# Antibody mutations at the surface of ThiS

The target is the sulfur carrier protein ThiS from Pseudomonadota.

Target sequence: MHISVNGQLTELNGSAKKTPRLDRVLVDLGYRDRKVAVAVNETFVPRAAWADRLIESGDRLDVVAPIQGG

Starting antibody Fv, numbered sequentially along each chain: VH: QITLKESGPTLVKPTQTLTLTCTFSGFSFSDVLIQISWIRQPPGKALEWLASIGSKLGKENNPSLKSRLTVTKDTSKNQVVLTMTNMDPVDTATYYCARIDNDLEGYGAIDIWGQGTLVTVSS VL: DIQMTQSPSSLSTSVGDRVTITCRASQDIRKALAWYQQKPGKAPKLLIYAASTLQSGVASRFSGSGSGTDFTFTISSLQPEDVATYFCQQNFSFPLTFGQGTKLEIK

This is the structural model for those sequences.
């Protein structure tokens, strides 16, 4: 399946038959154990809801780390 | 010391467009986990969420009102603006600006409310 | 959309009594529930977030519990200054939604 991550077309491998959970997608994109803010299709998704948000082909993900000063 | 203050007209006529400005201080609107929200309360009735906007991502309108609502931000002025078109007497309410902190154990809550402004819609 | 059903709609009780208010979500919201206090003519004030965590500066007589769909707000010993409307709010998914409120009075 294909999604957009921060404006870049991204192919997700793995189970093509199911809509993967956002928390799992974030791990596969390399955001394991990182404090990030996430929006799907311009809608903010609280961290508590990542395991319940299913990702579909064509979804647009915006993933932003908090600003780290120093 | 964090404050949010609503400003704008207190009386509008039916069909007019309402523009409300939230001016905030005591924090920088740069934390990606902070959102500014608009919430209204008709006299004697329940609270209704209208819209939210994040510092860098996230912009959501209540789908029951989505064609009427526009929310924008000006981070250099510490302002968020709500525009609501085609006002009707049923839209008479106290309009609150509010801050959502999404870093509260990952669940989030509205941790700061403005004092609210009553907007009356009548002929 | 997630509907929040709150009960009772009003409650009249005595100073020193234990107060219990419930909130039910129409679907699983984990612990993404907050409780607010609103006194007449005032903006709401956050009391509890994450279902059970007390906001800084809030009196310890206030508490919350629950997860999933069923949530409880408790005042262990009602004080005169606790006369207000209390309501829950889910922060799990948009649109954000509120309970209809519980008006608490002293008889």
């Amino acid at each position: 399946m294909h999604i957009s991550v921060n404006g870049q077309l991204t192919e997700l491998n793995g189970s093509a038959k199911k809509t993967p959970r956002l928390d799992r997608v974030l791990v596969d994109l390399g955001y394991r154990d990182r404090k990030v803010a996430v929006a799907v299709n311009e809608t903010f998704v609280p961290r508590a809801a990542w395991a319940d948000r299913l990702i579909e082909s064509g979804d647009r993900l915006d993933v932003v780390a908090p600003i780290q000063g120093g | 010391q964090i404050t949010l203050k609503e400003s704008g007209p207190t009386l509008v006529k039916p069909t007019q467009t309402l523009t409300l400005t939230c001016t905030f201080s005591g924090f920088s609107f740069s934390d990606v986990l902070i959102q500014i929200s608009w919430i209204r309360q008709p006299p004697g009735k329940a609270l209704e969420w209208l819209a939210s906007i994040g510092s860098k991502l996230g912009k959501e309108n209540n789908p029951s009102l989505k064609s009427r609502l526009t929310v924008t931000k000006d981070t250099s002025k510490n302002q968020v603006v709500l525009t609501m078109t085609n006002m009707d007497p049923v839209d008479t309410a106290t309009y609150y600006c509010a801050r959502i902190d999404n870093d509260l154990e990952g669940y989030g809550a509205i941790d700061i409310w403005g004092q609210g402004t009553l907007v009356t819609v009548s002929s | 959309d997630i509907q929040m059903t709150q009960s009772p709609s009003s409650l009249s009780t005595s100073v020193g009594d234990r107060v219990t208010i419930t909130c039910r979500a129409s679907q699983d919201i984990r612990k993404a529930l907050a409780w607010y206090q609103q006194k007449p003519g005032k903006a709401p004030k956050l009391l509890i977030y994450a279902a059970s965590t007390l906001q800084s500066g809030v009196a310890s007589r206030f508490s919350g519990s629950g997860s999933g769909t069923d949530f409880t707000f408790t005042i262990s010993s009602l004080q005169p200054e606790d006369v207000a409307t209390y309501f829950c709010q889910q922060n799990f998914s948009f649109p954000l939604t509120f309970g209809q409120g519980t008006k608490l009075e002293i008889k």

All structures here are predicted, and all outcomes are computed from them rather than measured.

## Glutamate in place of heavy-chain Leu33

Problem: The starting design, our initial running best, has no reliable placement on ThiS, so heavy-chain Leu33 has no known partners. What does glutamate do there?

Solution: It is predicted to diminish binding. The placement stays uncertain, so contacts cannot explain why.

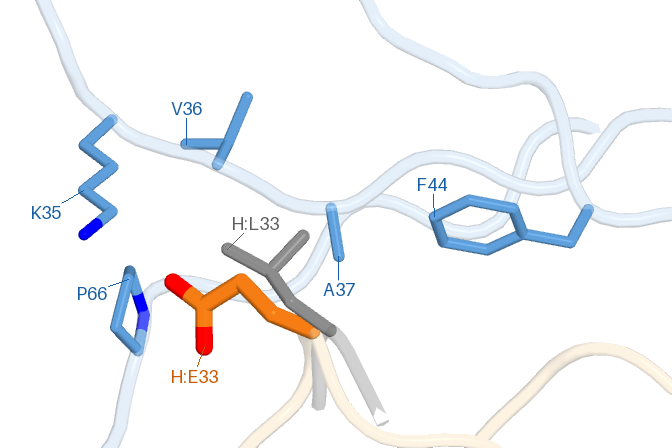
Glutamate (orange) in place of heavy-chain Leu33 (gray), with target Lys35, Ala37 and Phe44 among the residues in blue. Only one of the repeated predictions is pictured each time, with dashes for its possible hydrogen bonds; the text counts only contacts that most of the models share.

## Phenylalanine in place of heavy-chain Lys56

Problem: The partners of heavy-chain Lys56 are likewise unknown. How does phenylalanine fare in its place?

Solution: This variant is expected to be a weaker binder. It too lacks a trustworthy pose, leaving the cause open.

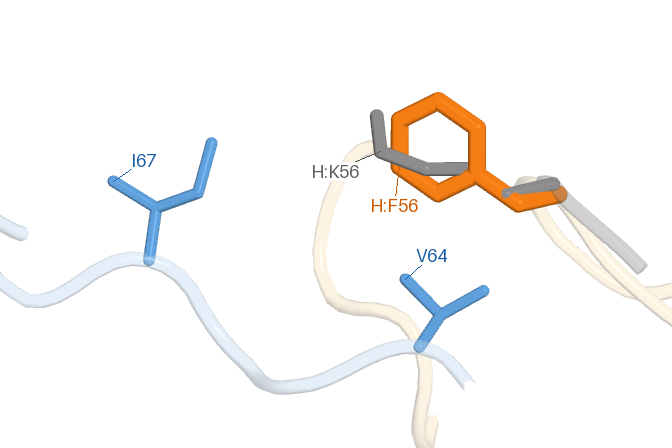
Phenylalanine in place of heavy-chain Lys56, with target Val64 and Ile67.

## Isoleucine in place of heavy-chain Val32

Problem: Heavy-chain Val32 has no assignable contacts either. What follows from the slightly larger isoleucine?

Solution: Predicted binding is about the same, and the pose remains unsettled. The starting design stays the running best.

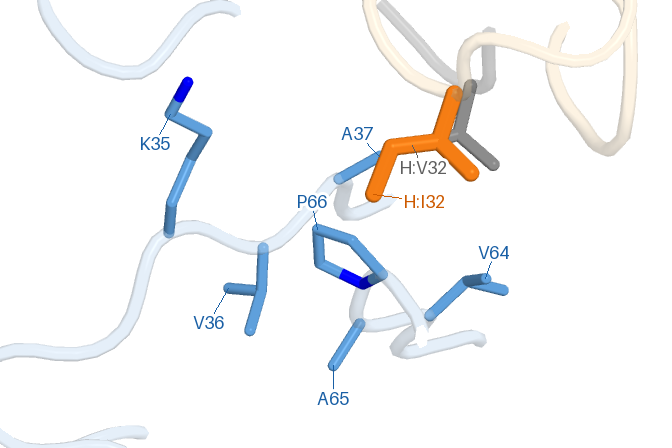
Isoleucine in place of heavy-chain Val32, with target Ala37, Val64 and Pro66.

## Phenylalanine in place of heavy-chain Asn102

Problem: Heavy-chain Asn102 lies in CDR-H3, its contacts undetermined. What happens when phenylalanine replaces it?

Solution: The modelled interface improves greatly, and this becomes the running best. The antibody now adopts a definite pose, with the new ring against target Phe44 and Pro46. These nonpolar loop residues probably suit an aromatic ring better than a polar amide.

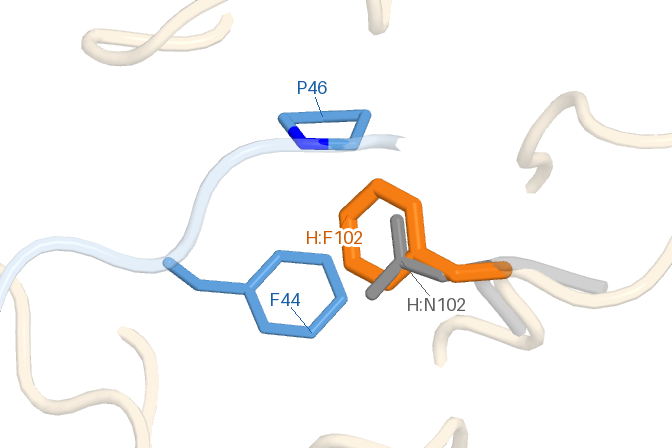
Phenylalanine in place of heavy-chain Asn102, with target Phe44 and Pro46.

## Arginine in place of heavy-chain Glu60

Problem: In CDR-H2, heavy-chain Glu60 touches target Thr43 and hydrogen-bonds to the backbone of target Phe44. How does arginine compare?

Solution: It is predicted to diminish binding sharply, and the pose becomes uncertain. A carboxylate can accept a hydrogen bond from a backbone amide, a role that arginine, a longer, positively charged donor, presumably cannot fill.

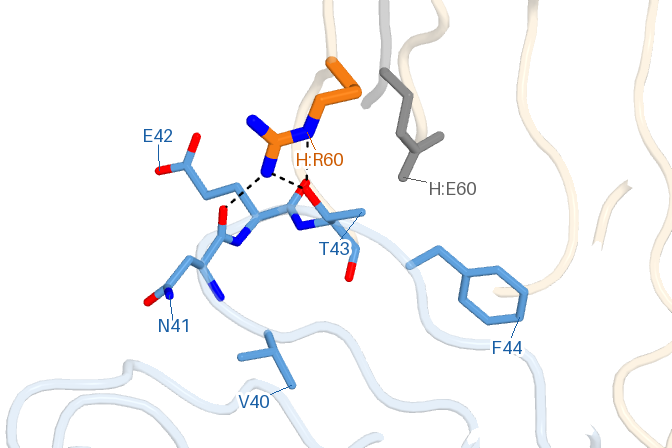
Arginine in place of heavy-chain Glu60, with target Glu42, Thr43 and Phe44.

## Tyrosine in place of light-chain Phe94

Problem: Light-chain Phe94, in CDR-L3, rests against target Phe44. What does tyrosine's added hydroxyl do?

Solution: The modelled interface deteriorates. Tyrosine still meets target Phe44, but heavy-chain Leu33 no longer does, suggesting that the hydroxyl disturbs nearby packing.

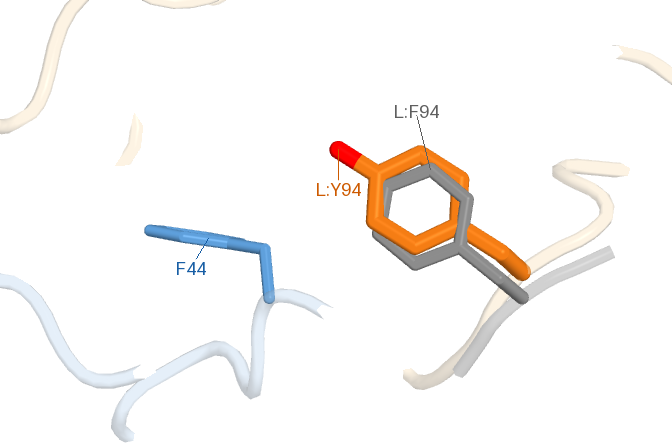
Tyrosine in place of light-chain Phe94, with target Phe44.

## Tyrosine in place of heavy-chain Phe102

Problem: Heavy-chain Phe102 lies against target Phe44 and Pro46. How does tyrosine fare here?

Solution: A much weaker binder is expected. Both contacts persist, while heavy-chain Leu33 loses touch with target Phe44. That hardly explains so large a drop, but the site may disfavor polar groups, as asparagine also suggests.

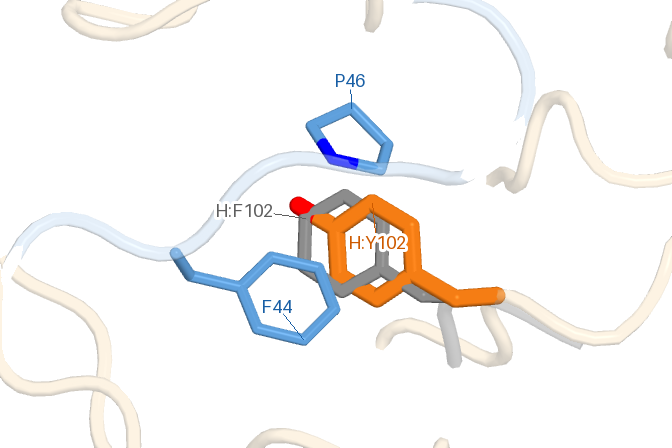
Tyrosine in place of heavy-chain Phe102, with target Phe44 and Pro46.

## Asparagine in place of light-chain Phe92

Problem: Light-chain Phe92, in CDR-L3, covers the target's helical Ala48, Ala49 and Asp52. What if it becomes asparagine?

Solution: The modelled interface deteriorates severely, leaving no dependable pose. A short amide is probably a poor cover for the alanine methyl groups.

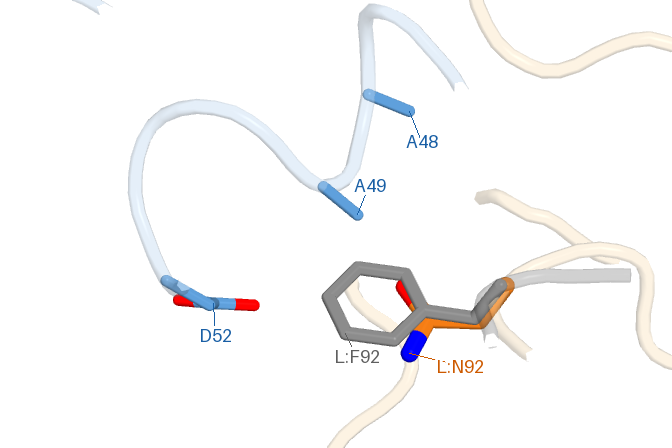
Asparagine in place of light-chain Phe92, with target Ala48, Ala49 and Asp52.

## Glutamine in place of heavy-chain Leu57

Problem: Heavy-chain Leu57, in CDR-H2, contacts the target's Phe44 and its strand residues Ala37, Ala39, Asp62 and Val64. What does glutamine change?

Solution: This mutation is predicted to diminish binding greatly, and the antibody's placement becomes unclear. The mostly hydrophobic patch likely offers an amide little compensation for shedding water.

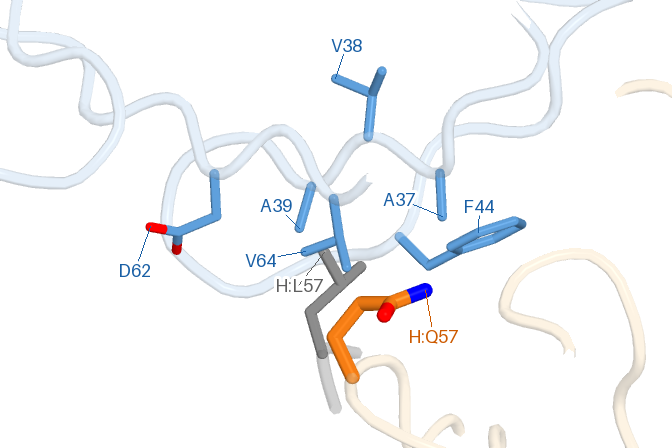
Glutamine in place of heavy-chain Leu57, with target Ala37, Ala39, Phe44 and Val64.

## Methionine in place of light-chain Phe92

Problem: The running best retains light-chain Phe92 against target Ala48, Ala49 and Asp52. How does methionine compare?

Solution: The variant is expected to be a weaker binder. Methionine reaches both alanines but misses Asp52, and heavy-chain Leu33 parts from target Phe44. A flexible nonpolar chain seems to replace only some of the ring's surface.

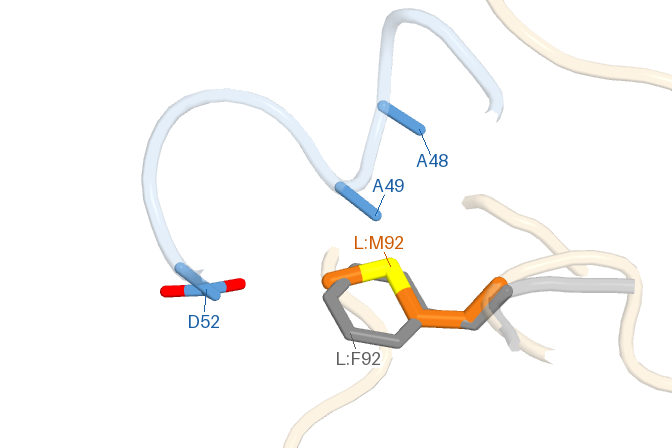
Methionine in place of light-chain Phe92, with target Ala48, Ala49 and Asp52.

## Serine in place of heavy-chain Asp103

Problem: Heavy-chain Asp103, in CDR-H3, sits against target Lys35 and forms a salt bridge with it. What is serine's effect?

Solution: The modelled interface deteriorates sharply. Serine makes no consistent target contact, probably because it is short and has no charge to pair with the lysine.

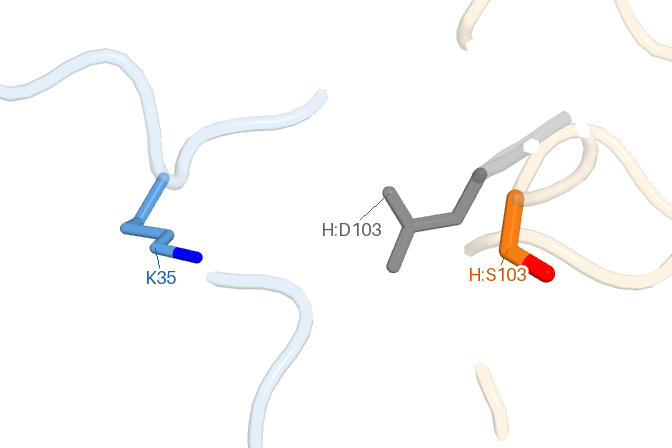
Serine in place of heavy-chain Asp103, with target Lys35.

## Glycine in place of light-chain Phe92

Problem: Light-chain Phe92 spans target Ala48, Ala49 and Asp52. What happens with glycine, which has no side chain?

Solution: A far weaker binder is expected, with no reliable pose. Removing the ring likely uncovers the helix and may also loosen CDR-L3.

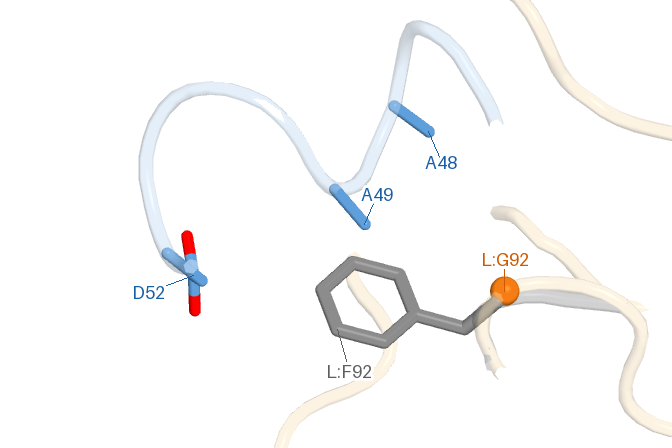
Glycine in place of light-chain Phe92, overlaid on the earlier design's pose with target Ala48, Ala49 and Asp52.

## Valine in place of light-chain Ala32

Problem: Light-chain Ala32, in CDR-L1, just grazes target Ala48. What does the bulkier valine do?

Solution: Valine is predicted to diminish binding. Its own contact remains marginal, while light-chain Phe92 loses target Ala48 and heavy-chain Leu33 loses target Phe44. The branched side chain may crowd its neighbors and shift the fit.

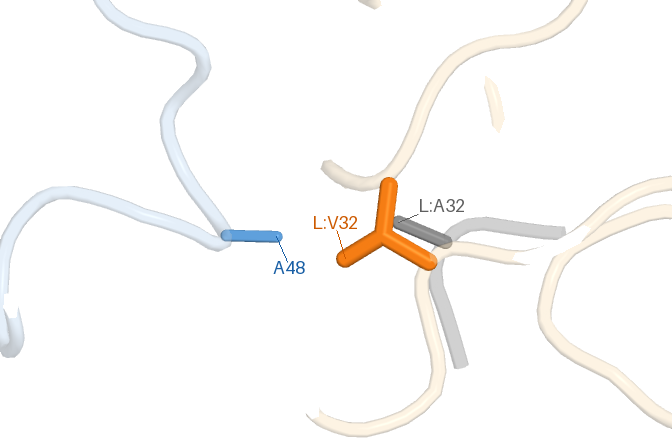
Valine in place of light-chain Ala32, with target Ala48.

## Glutamate in place of light-chain Phe92

Problem: This trial puts glutamate where light-chain Phe92 meets target Ala48, Ala49 and Asp52. What follows?

Solution: The modelled interface deteriorates greatly, and the pose is again doubtful. Besides giving up the ring's packing, glutamate may repel target Asp52.

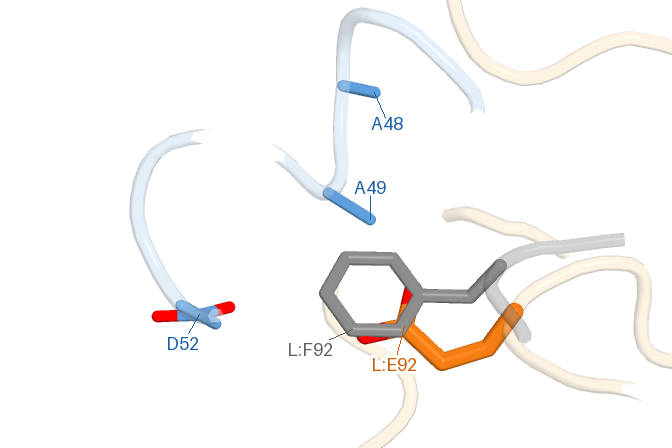
Glutamate in place of light-chain Phe92, with target Ala48, Ala49 and Asp52.

## Proline in place of heavy-chain Val32

Problem: In the running best, heavy-chain Val32 of CDR-H1 touches target Ala37 and Val64. How does proline fare?

Solution: It is predicted to boost binding and joins heavy-chain Phe102 in the running best. Proline keeps both contacts and adds target Pro66. Its ring probably extends the nonpolar packing and may steady the loop.

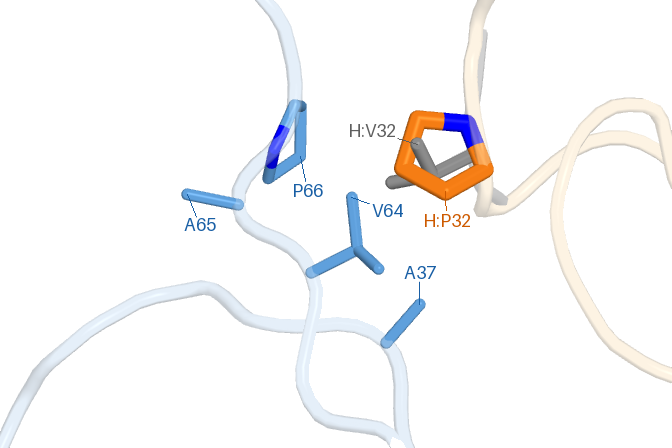
Proline in place of heavy-chain Val32, with target Ala37, Val64 and Pro66.

## Phenylalanine in place of heavy-chain Leu33

Problem: Next along CDR-H1, heavy-chain Leu33 contacts target Lys35, Ala37 and Phe44. What does phenylalanine change?

Solution: The modelled interface improves, so the running best takes this mutation too. On the target, the ring keeps Lys35 and Ala37, gives up Phe44, and gains Val36 and Pro66. Its broad nonpolar face plausibly covers this patch more fully.

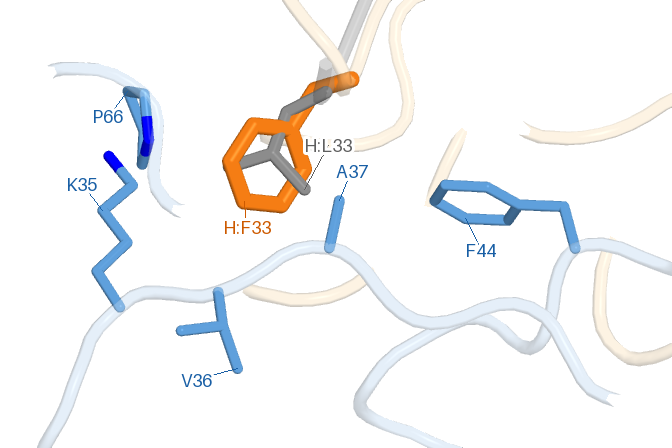
Phenylalanine in place of heavy-chain Leu33, with target Lys35, Val36, Ala37, Phe44 and Pro66.

## Arginine in place of heavy-chain Lys59

Problem: Heavy-chain Lys59, in CDR-H2, shares a backbone-to-backbone hydrogen bond with target Glu42. What does arginine do?

Solution: Predicted binding is essentially unchanged, and the running best keeps lysine. The hydrogen bond persists, presumably because it does not involve the side chain.

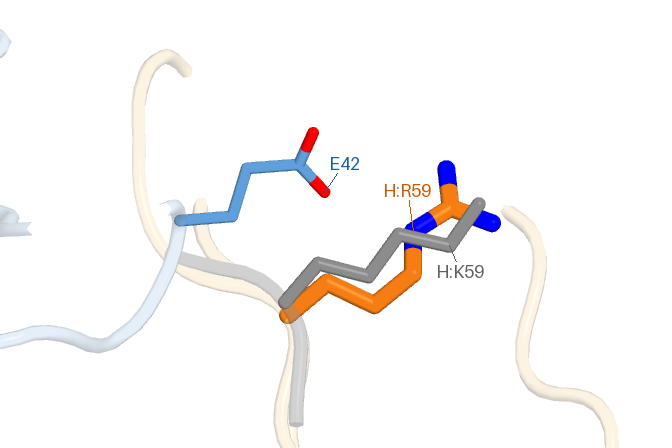
Arginine in place of heavy-chain Lys59, with target Glu42.

## Phenylalanine in place of heavy-chain Leu57

Problem: Heavy-chain Leu57 now sits among target Ala37, Val38, Ala39, Phe44, Asp62 and Val64. How does phenylalanine compare?

Solution: The variant is expected to be a weaker binder, so leucine stays. Phenylalanine touches the same residues, so contacts alone give no explanation; its rigid ring may fit the space less well.

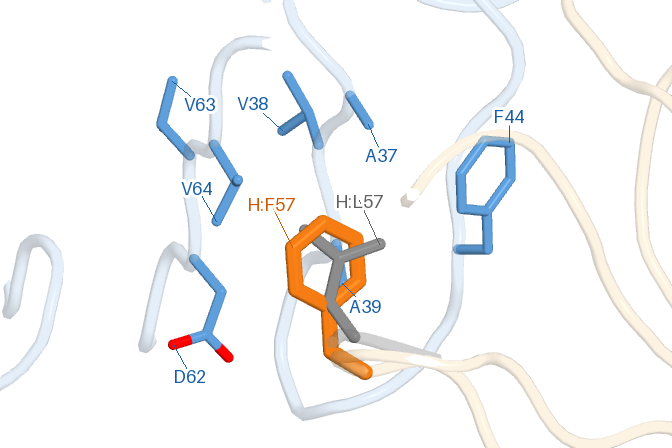
Phenylalanine in place of heavy-chain Leu57, with target Ala37, Ala39, Phe44 and Val64.

## The resulting design and what ThiS wants

The overall best carries three heavy-chain mutations: proline in place of Val32, phenylalanine in place of Leu33 and phenylalanine in place of Asn102. Its interface is confidently modelled, and it is expected to be a much stronger binder than the starting design.

Final sequence: VH: QITLKESGPTLVKPTQTLTLTCTFSGFSFSDPFIQISWIRQPPGKALEWLASIGSKLGKENNPSLKSRLTVTKDTSKNQVVLTMTNMDPVDTATYYCARIDFDLEGYGAIDIWGQGTLVTVSS VL: DIQMTQSPSSLSTSVGDRVTITCRASQDIRKALAWYQQKPGKAPKLLIYAASTLQSGVASRFSGSGSGTDFTFTISSLQPEDVATYFCQQNFSFPLTFGQGTKLEIK

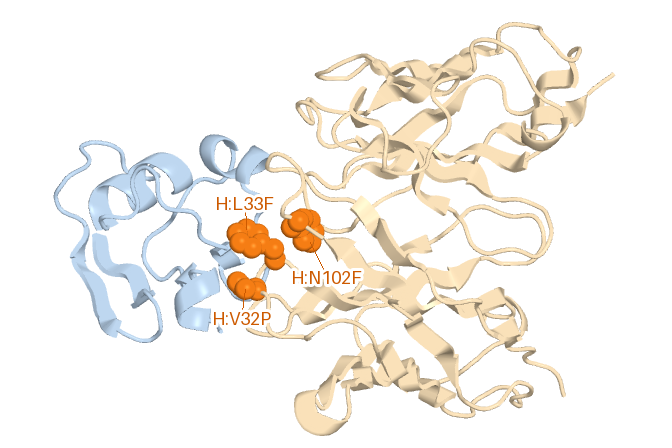
The final complex, with ThiS pale blue, the antibody pale orange and the mutated side chains as orange spheres.

The predictions favor well-fitted nonpolar side chains across three areas of ThiS. The target's strands and adjoining residues suit heavy-chain Pro32, Phe33 and Leu57. The loop around target Phe44 suits the plain aromatic rings of heavy-chain Phe102 and light-chain Phe94. The helix bearing target Ala48 prefers light-chain Phe92 to every replacement tried.

Among polar residues, the predictions favor acidic heavy-chain Asp103 opposite target Lys35, and heavy-chain Glu60 beside target Thr43. Heavy-chain position 59 bonds through its backbone and accepts lysine or arginine. Light-chain Arg30 also forms a modelled salt bridge with target Asp52, though no trial tests it.

The changes to avoid, by these predictions, are hydroxyls on the rings facing target Phe44, polar or tiny replacements at the hydrophobic contacts, removal of either acidic side chain, and extra bulk at heavy-chain position 57 or light-chain position 32.